# Side-chain replacements in a minibinder against a Hexacorallia MOB kinase activator-like 2

A surface that mixes greasy side chains with amides and acids poses a chemical problem: a binder must cover the nonpolar parts without stranding polar groups away from water. Such a site, formed mostly by helices, was addressed here on MOB kinase activator-like 2 from Hexacorallia, using a 91-residue minibinder.

Target sequence: MEWLIGKGKKKTIVEETKEVKENKPYLEEQYLKSCILNRNEIEQTVSQPTGIDFNEWIASHTLGHFNQINLLYGCIIEVCTAASCPTMSGPGALTYLWCDDKGKKTKASIAAPQYIDYVMTYVEKYVHDDAVFPSKFGMTFPSTFLTTVKKIEKLLFHVLAHLFCAHYADFVKLELHAHLNCVFINFYLFNMEFNTLDPKETAPLDDLIQAMDLAPPSQS

Starting binder sequence: ERIFIWQLLQRLFNGFDFGFDDDDDDDDGGSRFDKFFAKFLVALLEDIIERLLNRGPYGYDDDDDDDDDFEKYIEGLEDALEKFKEFLKKQ

Predicted complex (target, then binder):
């Protein structure tokens, strides 16, 4: 009971908890609506054109998500270090643990730059593997294609969640927060439209999703 | 303070394959380069180029002899920007 109030500074345990609440700069009104494209433009880029193969549409956007998120991470790589980010953090004090290719969970959290390097290495391997992402149009996609895409999109979401949670102020300083917001909106709308990411995986950013009015009406 | 604009340029120019490899008429079914990504890159490149030109030369005037490297990066970014704009026109 040592952090009880000893002085007349209205120090209650409840007040201390309130003062330690998480800072979420990406929800501030001056940033929330910043976007390099308007919503209708983004929605038009998600819609599958008539005559385009479904798997080819998914593959194109999956590669796009990877490239966009990798570029955004590159913008702040100098400030995402093992010292500044000793764990792979997400919103709400979440910590992501790396799961190796054998399905084994790590014993301890790794620093964000190492985690993100593992993610980008994993994704790069599969998007350039002709057995998974056939490079010629009309080639047959493997039956495991969508399972692989879902894994890729899940890992890419971990990176986005970390960028919002730990680095949004860095993007604001660089005046790139509108770009980060736009990438997230496209990423989320695409994944929900095509069911390439389990909606439960995006729960750490539900407050952002709600504030941006992105949630689909489909519930049951 | 612009902490990483110069390093961001180096990454954009050297670290990513933008998916365009030529202006030869490859009718390339090989490129998975979607319209959203092209719009994102145009906006990003325009913003970065504008900031570099408006903020003035950053190690391109005085300290060392990096003027050629800076101009080379700017030219490369402008070239990439034109290629992405042409891609969007064909859509």
């Amino acid at each position: 009971m040592e952090w009880l109030i000893g002085k007349g500074k209205k120090k209650t345990i409840v007040e201390e908890t309130k003062e330690v609440k998480e800072n979420k700069p990406y929800l501030e009104e001056q940033y929330l609506k910043s976007c390099i494209l308007n919503r209708n433009e983004i929605e038009q880029t998600v819609s599958q054109p008539t005559g385009i193969d479904f798997n080819e549409w998914i593959a194109s956007h999956t590669l796009g998500h990877f490239n966009q998120i990798n570029l955004l991470y590159g913008c702040i790589i100098e400030v995402c270090t093992a010292a500044s980010c000793p764990t792979m953090s997400g919103p709400g004090a979440l910590t992501y643990l790396w799961c190796d290719d054998k399905g084994k969970k790590t014993k301890a959290s790794i620093a964000a730059p190492q985690y993100i390097d593992y993610v980008m290495t994993y994704v790069e391997k599969y998007v350039h593997d002709d057995a998974v992402f056939p490079s010629k149009f009309g080639m047959t996609f493997p039956s495991t294609f969508l399972t692989t895409v879902k894994k890729i999109e899940k890992l890419l979401f971990h990176v986005l969640a970390h960028l919002f949670c730990a680095h949004y102020a860095d993007f604001v300083k660089l005046e790139l927060h509108a770009h980060l917001n736009c990438v997230f909106i496209n990423f989320y709308l695409f994944n929900m439209e095509f069911n390439t990411l389990d909606p439960k995986e995006t729960a750490p950013l539900d407050d952002l999703i709600q504030a941006m009015d992105l949630a689909p009406p489909s519930q049951s | 303070e612009r902490i990483f604009i110069w390093q961001l340029l180096q990454r954009l120019f050297n670290g990513f394959d933008f998916g365009f490899d030529d202006d030869d008429d490859d009718d390339d079914g090989g490129s998975r380069f979607d319209k959203f990504f092209a719009k994102f890159l145009v906006a990003l490149l325009e913003d970065i180029i504008e900031r570099l030109l408006n903020r003035g030369p950053y190690g391109y005037d005085d300290d060392d002899d990096d003027d050629d490297d800076f101009e080379k990066y700017i030219e490369g970014l402008e070239d990439a920007l034109e290629k992405f704009k042409e891609f969007l026109k064909k859509q």

All structures and effects on binding described here came from computation, not from experiment. Each design was made from, and compared with, the best one so far, called the parent. The starting binder met the target with its first two helices and nearby loops. Residues belong to the binder unless assigned to the target.

## 1. F4D + I5N

F4, in the loop before helix 1, lay against target E78, while I5, in that helix, had no consistent partner. The pair of replacements was predicted to impair binding. No reliable pose emerged. An aspartate near the target's glutamate could be repelled, although I5N may also have contributed.

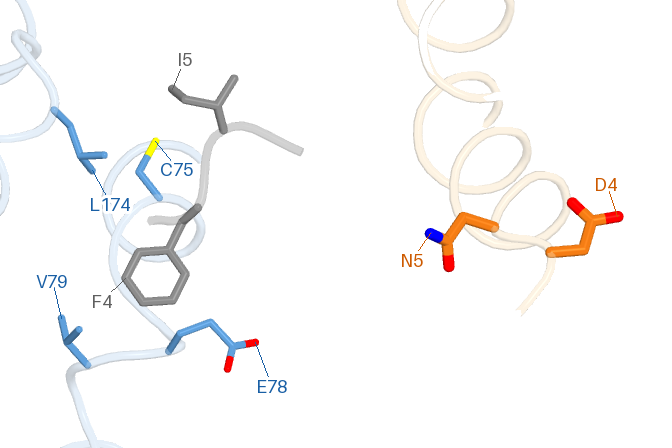
F4D + I5N overlaid on the parent's pose near target C75, E78, V79 and L174, with old side chains gray, new ones orange and target residues blue. Dashes in these pictures mark polar contacts in a single prediction; the text counts only contacts that most of the models share.

## 2. F16A + F36Q + L41I

F16 in helix 1 rested on target L71, which L41 in helix 2 only grazed. F36, also in helix 2, sat among target L37, T45, Q68, C182, V183 and N186. This design was expected to be a weaker binder, and it could not be placed with confidence. Exchanging the enclosed F36 ring for a polar amide was a plausible cause, but was not tested alone.

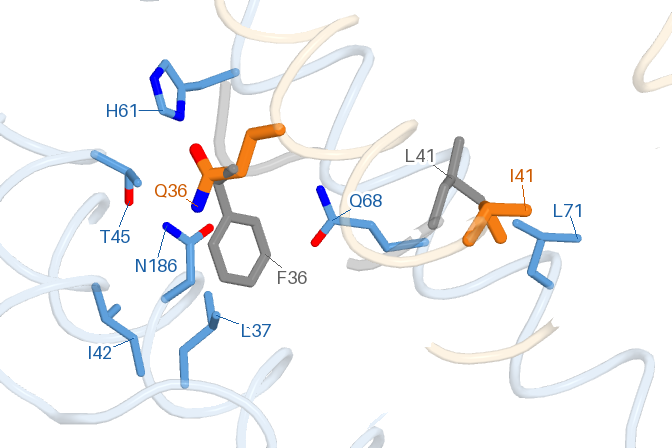
F36Q + L41I overlaid on the parent's pose, with target L37, T45, Q68, L71 and N186.

## 3. F4T

The F4 ring, which touched target E78, was now replaced on its own. The change was predicted to be harmful, and left the pose uncertain. Because threonine is uncharged, the result suggested that losing the broad nonpolar ring was costly even without charge repulsion.

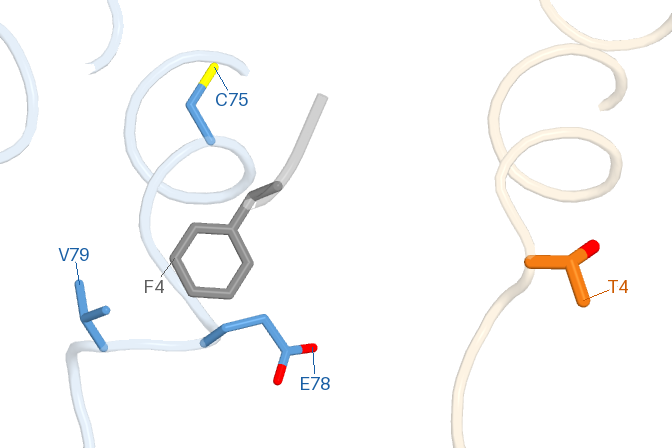
F4T overlaid on the parent's pose, beside target C75, E78 and V79.

## 4. R11H + F40T

R11 in helix 1 brushed target G74 and I77, and F40 in helix 2 nestled among target I36, Q68, L72, H179 and V183. Together, the replacements were predicted to impair binding. No dependable complex was obtained. Threonine would probably leave much of the space around position 40 empty, though its effect could not be separated from that of R11H.

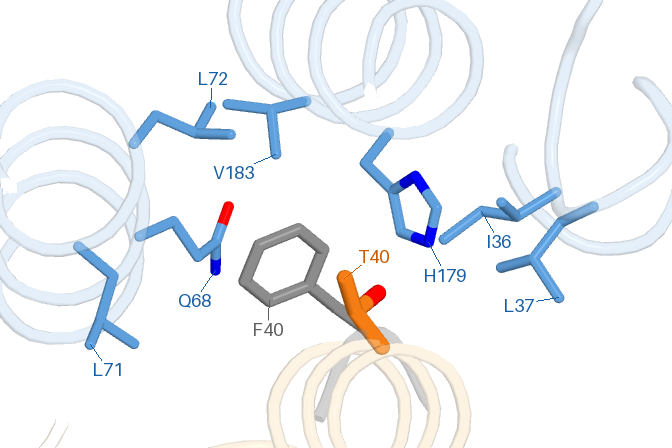
F40T overlaid on the parent's pose, amid target I36, Q68, L72, H179 and V183.

## 5. D34P

D34, in the loop leading into helix 2, made only glancing contact with target S60, H61 and G64. Proline there was predicted to be harmful, and the binder's placement became unclear. Such light contacts hardly explained the result; proline may instead have restricted the loop's backbone.

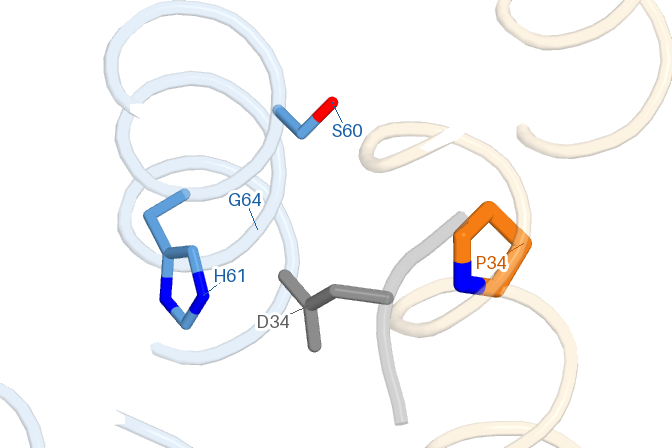
D34P overlaid on the parent's pose, near target S60, H61 and G64.

## 6. R32K

R32, in the same loop, formed a salt bridge with target E56, lay against target A59 and S60, and hydrogen-bonded to the backbone of target P134. The lysine design was expected to be a weaker binder and had no trustworthy pose. Lysine preserved the charge, so the likely loss was arginine's flat guanidinium group, which can serve an acid and a backbone carbonyl at once.

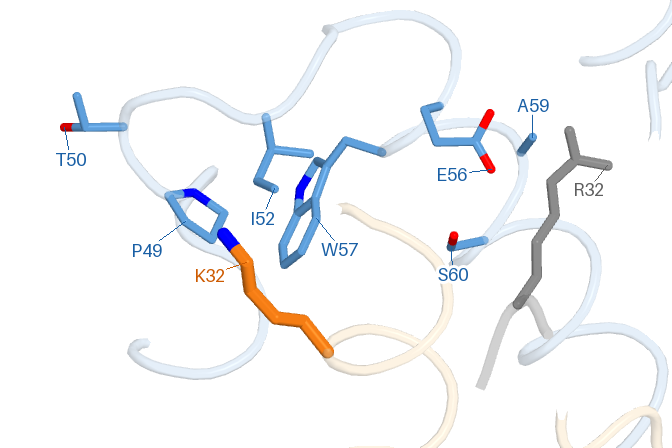
R32K overlaid on the parent's pose, with target E56, W57, A59 and S60.

## 7. Q7F

Q7 in helix 1 had no lasting contact with the target. Phenylalanine at this position was predicted to improve binding, and the design became the parent. The new ring only skimmed target G74, while I3 came to rest against target E78. These modest contacts did not fully explain the gain, but a nonpolar ring may have helped seat this end of the helix.

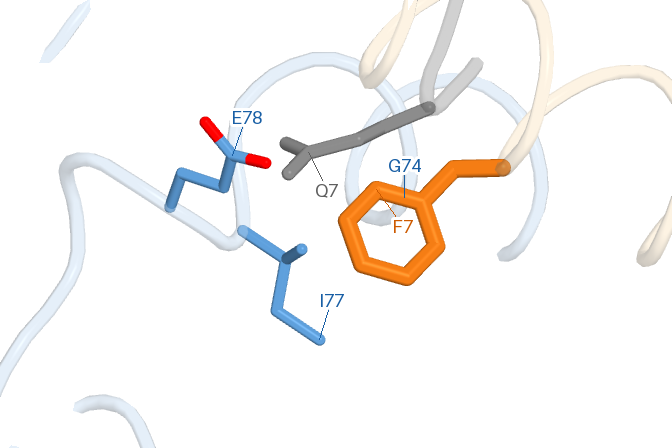
Q7F beside target G74, I77 and E78.

## 8. L12V + R32L

In the new parent, L12 in helix 1 had no consistent partner. R32 retained its earlier interactions and also engaged target F133, through packing and a backbone hydrogen bond. The combination was predicted to be very harmful, yielding no reliable pose. Leucine can supply neither the salt bridge nor the hydrogen bonds, making R32L the likelier cause, although L12V was not ruled out.

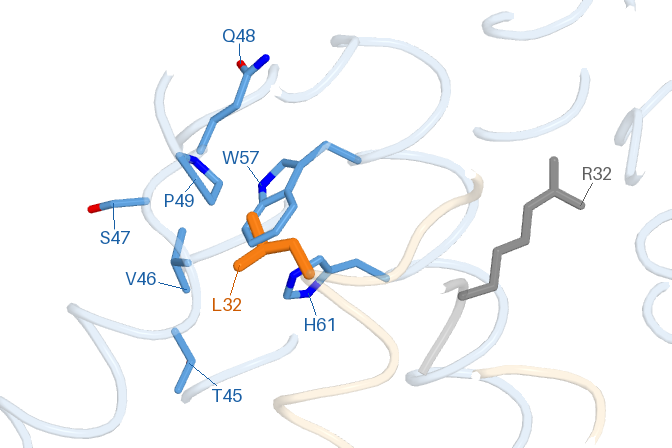
R32L overlaid on the parent's pose, near target T45, P49, W57 and H61.

## 9. D34P

Proline was tried again at D34, which in this parent leaned on target H61. It was predicted to impair binding severely, and the pose was again uncertain. The recurrence in a second background supported the idea that this loop could not accommodate proline, or that it needed the aspartate.

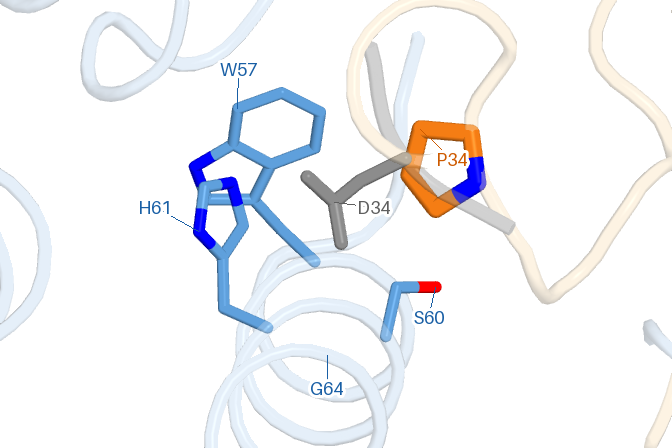
D34P with target W57, S60, H61 and G64.

## 10. R32W

R32, paired with target E56 and bonded to the backbone of target F133 and P134, was exchanged for tryptophan. A much weaker binder was expected, and no credible placement was found. With lysine retaining charge and tryptophan offering a large flat surface, neither property alone appeared to substitute for arginine.

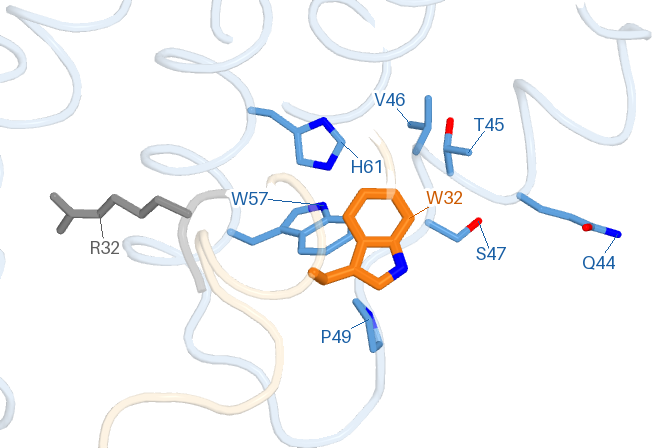
R32W overlaid on the parent's pose, near target T45, P49, W57 and H61.

## 11. F16L + F37N + L41V

F16 now touched target N67, F37 in helix 2 covered target N67, Q68 and L71, and L41 grazed target L71. The set was predicted to be harmful. L16 had no steady contact, V41 still grazed target L71, and N37 touched target G64 and hydrogen-bonded to target Q68.

F40 and L44 gained contact with target L71, and F4 with target E78, but R32 lost target F133 and A43 lost target I36. The new interactions apparently did not repay these losses and the removal of aromatic surface.

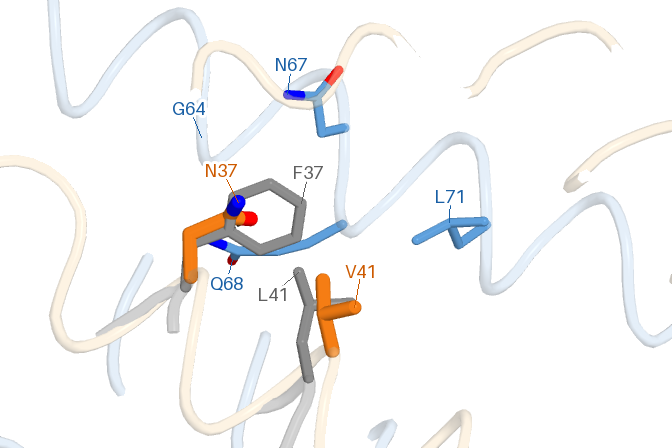
F37N + L41V with target G64, N67, Q68 and L71.

## 12. G15I + G19I

Neither G15 nor G19, both in helix 1, made steady contact with the target. Introducing isoleucine at both was predicted to be helpful, and this design became the parent. I15 settled on target N67 and L71, whereas I19 found no consistent partner. F18 reached target H128, and F16 left target N67. Added nonpolar coverage and a helix with fewer flexible glycines were both plausible reasons, so neither replacement could be credited alone.

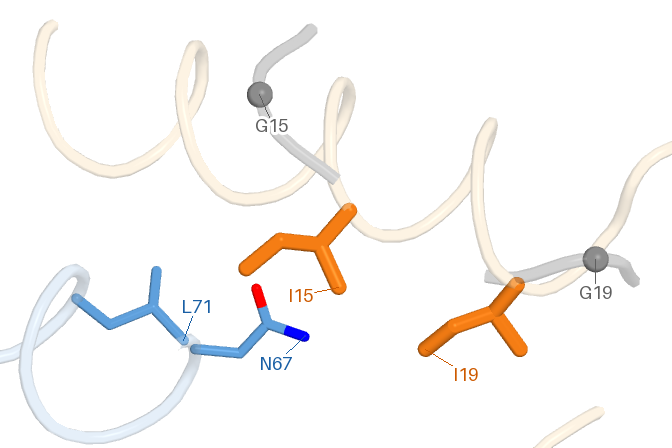
G15I + G19I near target N67 and L71, with the earlier binder overlaid on the new pose.

## 13. F7Y + L44P

F7 lightly touched target G74, and L44 in helix 2 lay against target H179. This pair was predicted to impair binding greatly, and no pose could be trusted. Proline lacks the backbone NH needed within a helix and may have distorted helix 2. The effect of the tyrosine hydroxyl remained unknown.

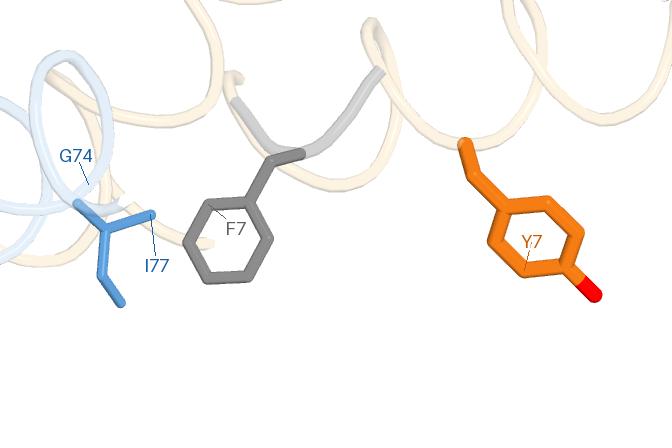
F7Y overlaid on the parent's pose, beside target G74 and I77.

## 14. F4I + F7Q

In this parent, F4 contacted target C75, L174 and L176, while F7 skimmed target G74. The resulting design was expected to be a weaker binder. I4 kept target C75 but not the leucines, and the restored Q7 hydrogen-bonded to target E78. That bond seemingly did not offset the loss of the rings, in keeping with the earlier single replacements at both positions.

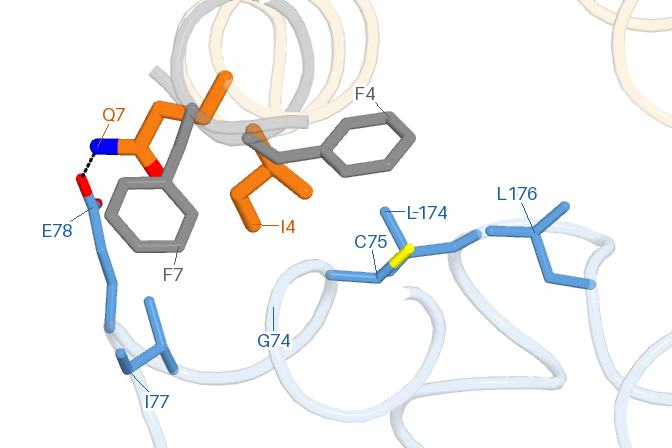
F4I + F7Q with target G74, C75, E78, L174 and L176.

## 15. L12I + F33L + D34L

L12 now rested on target L71. In the loop, F33 had no steady partner and D34 touched target H61. These replacements were predicted to be very harmful, leaving the complex poorly defined. Branching near the backbone at position 12 or an altered loop beside R32 could each have been responsible; the contacts did not distinguish them.

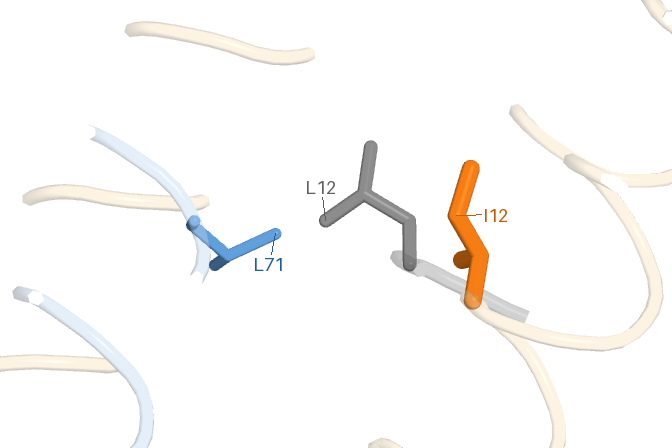
L12I overlaid on the parent's pose, next to target L71.

## 16. L8I + L44F + P57A

L8 in helix 1 touched target C75, L44 touched target H179, and the loop residue P57 had no steady contact. The combination was predicted to improve binding and was retained. I8 kept target C75, A57 remained without a partner, and F44 spread across target L71, C75, L176 and H179.

R11 gained packing and a backbone hydrogen bond at target N70. F4 gained target E78 but lost target L174, and R51 lost its bond to the backbone of target E175. Fuller packing at position 44 was an attractive explanation, although no design isolated it.

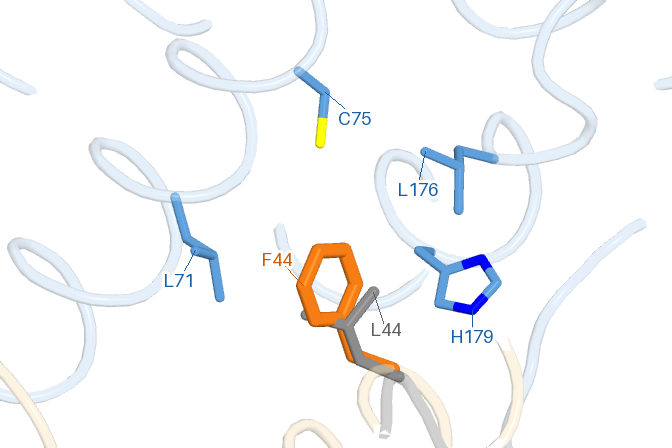
L44F among target L71, C75, L176 and H179.

## The best design and the preferences of the site

Design 16, carrying Q7F + L8I + G15I + G19I + L44F + P57A, was the best overall. It had a confidently modelled interface and was expected to be a much stronger binder than the starting sequence.

Final binder sequence: ERIFIWFILQRLFNIFDFIFDDDDDDDDGGSRFDKFFAKFLVAFLEDIIERLLNRGAYGYDDDDDDDDDFEKYIEGLEDALEKFKEFLKKQ

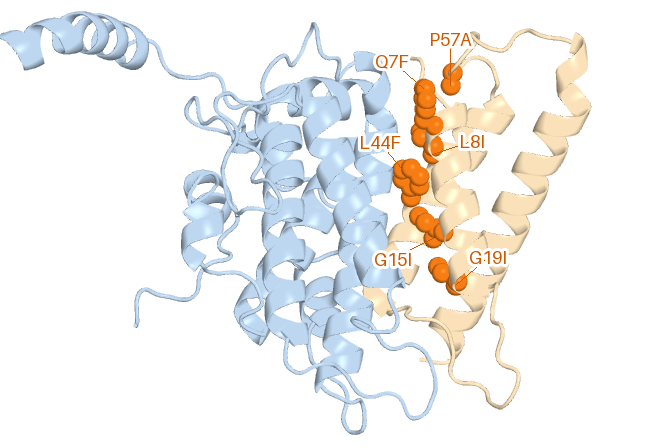
The final complex, with the target pale blue, the binder pale orange and side chains that differ from the start shown as orange spheres.

The predictions favored large nonpolar side chains along helix 2: F36 near target L37 and V183, F37 over target N67 and Q68, F40 against target L72 and H179, and F44 reaching target C75 and L176. At the start of the binder they favored rings at positions 4 and 7, near target E78 and I77, with aliphatic L12 and I15 covering target L71. Only at positions 4 and 7 were these preferences tested by single replacements.

The clearest polar preference was for arginine at position 32, linking target E56 to the backbone of target F133 and P134, with aspartate retained at position 34. The predictions argued against other side chains tried at position 32, proline at position 34 and probably within helix 2, and trading interface rings for smaller polar groups, even when a hydrogen bond was gained.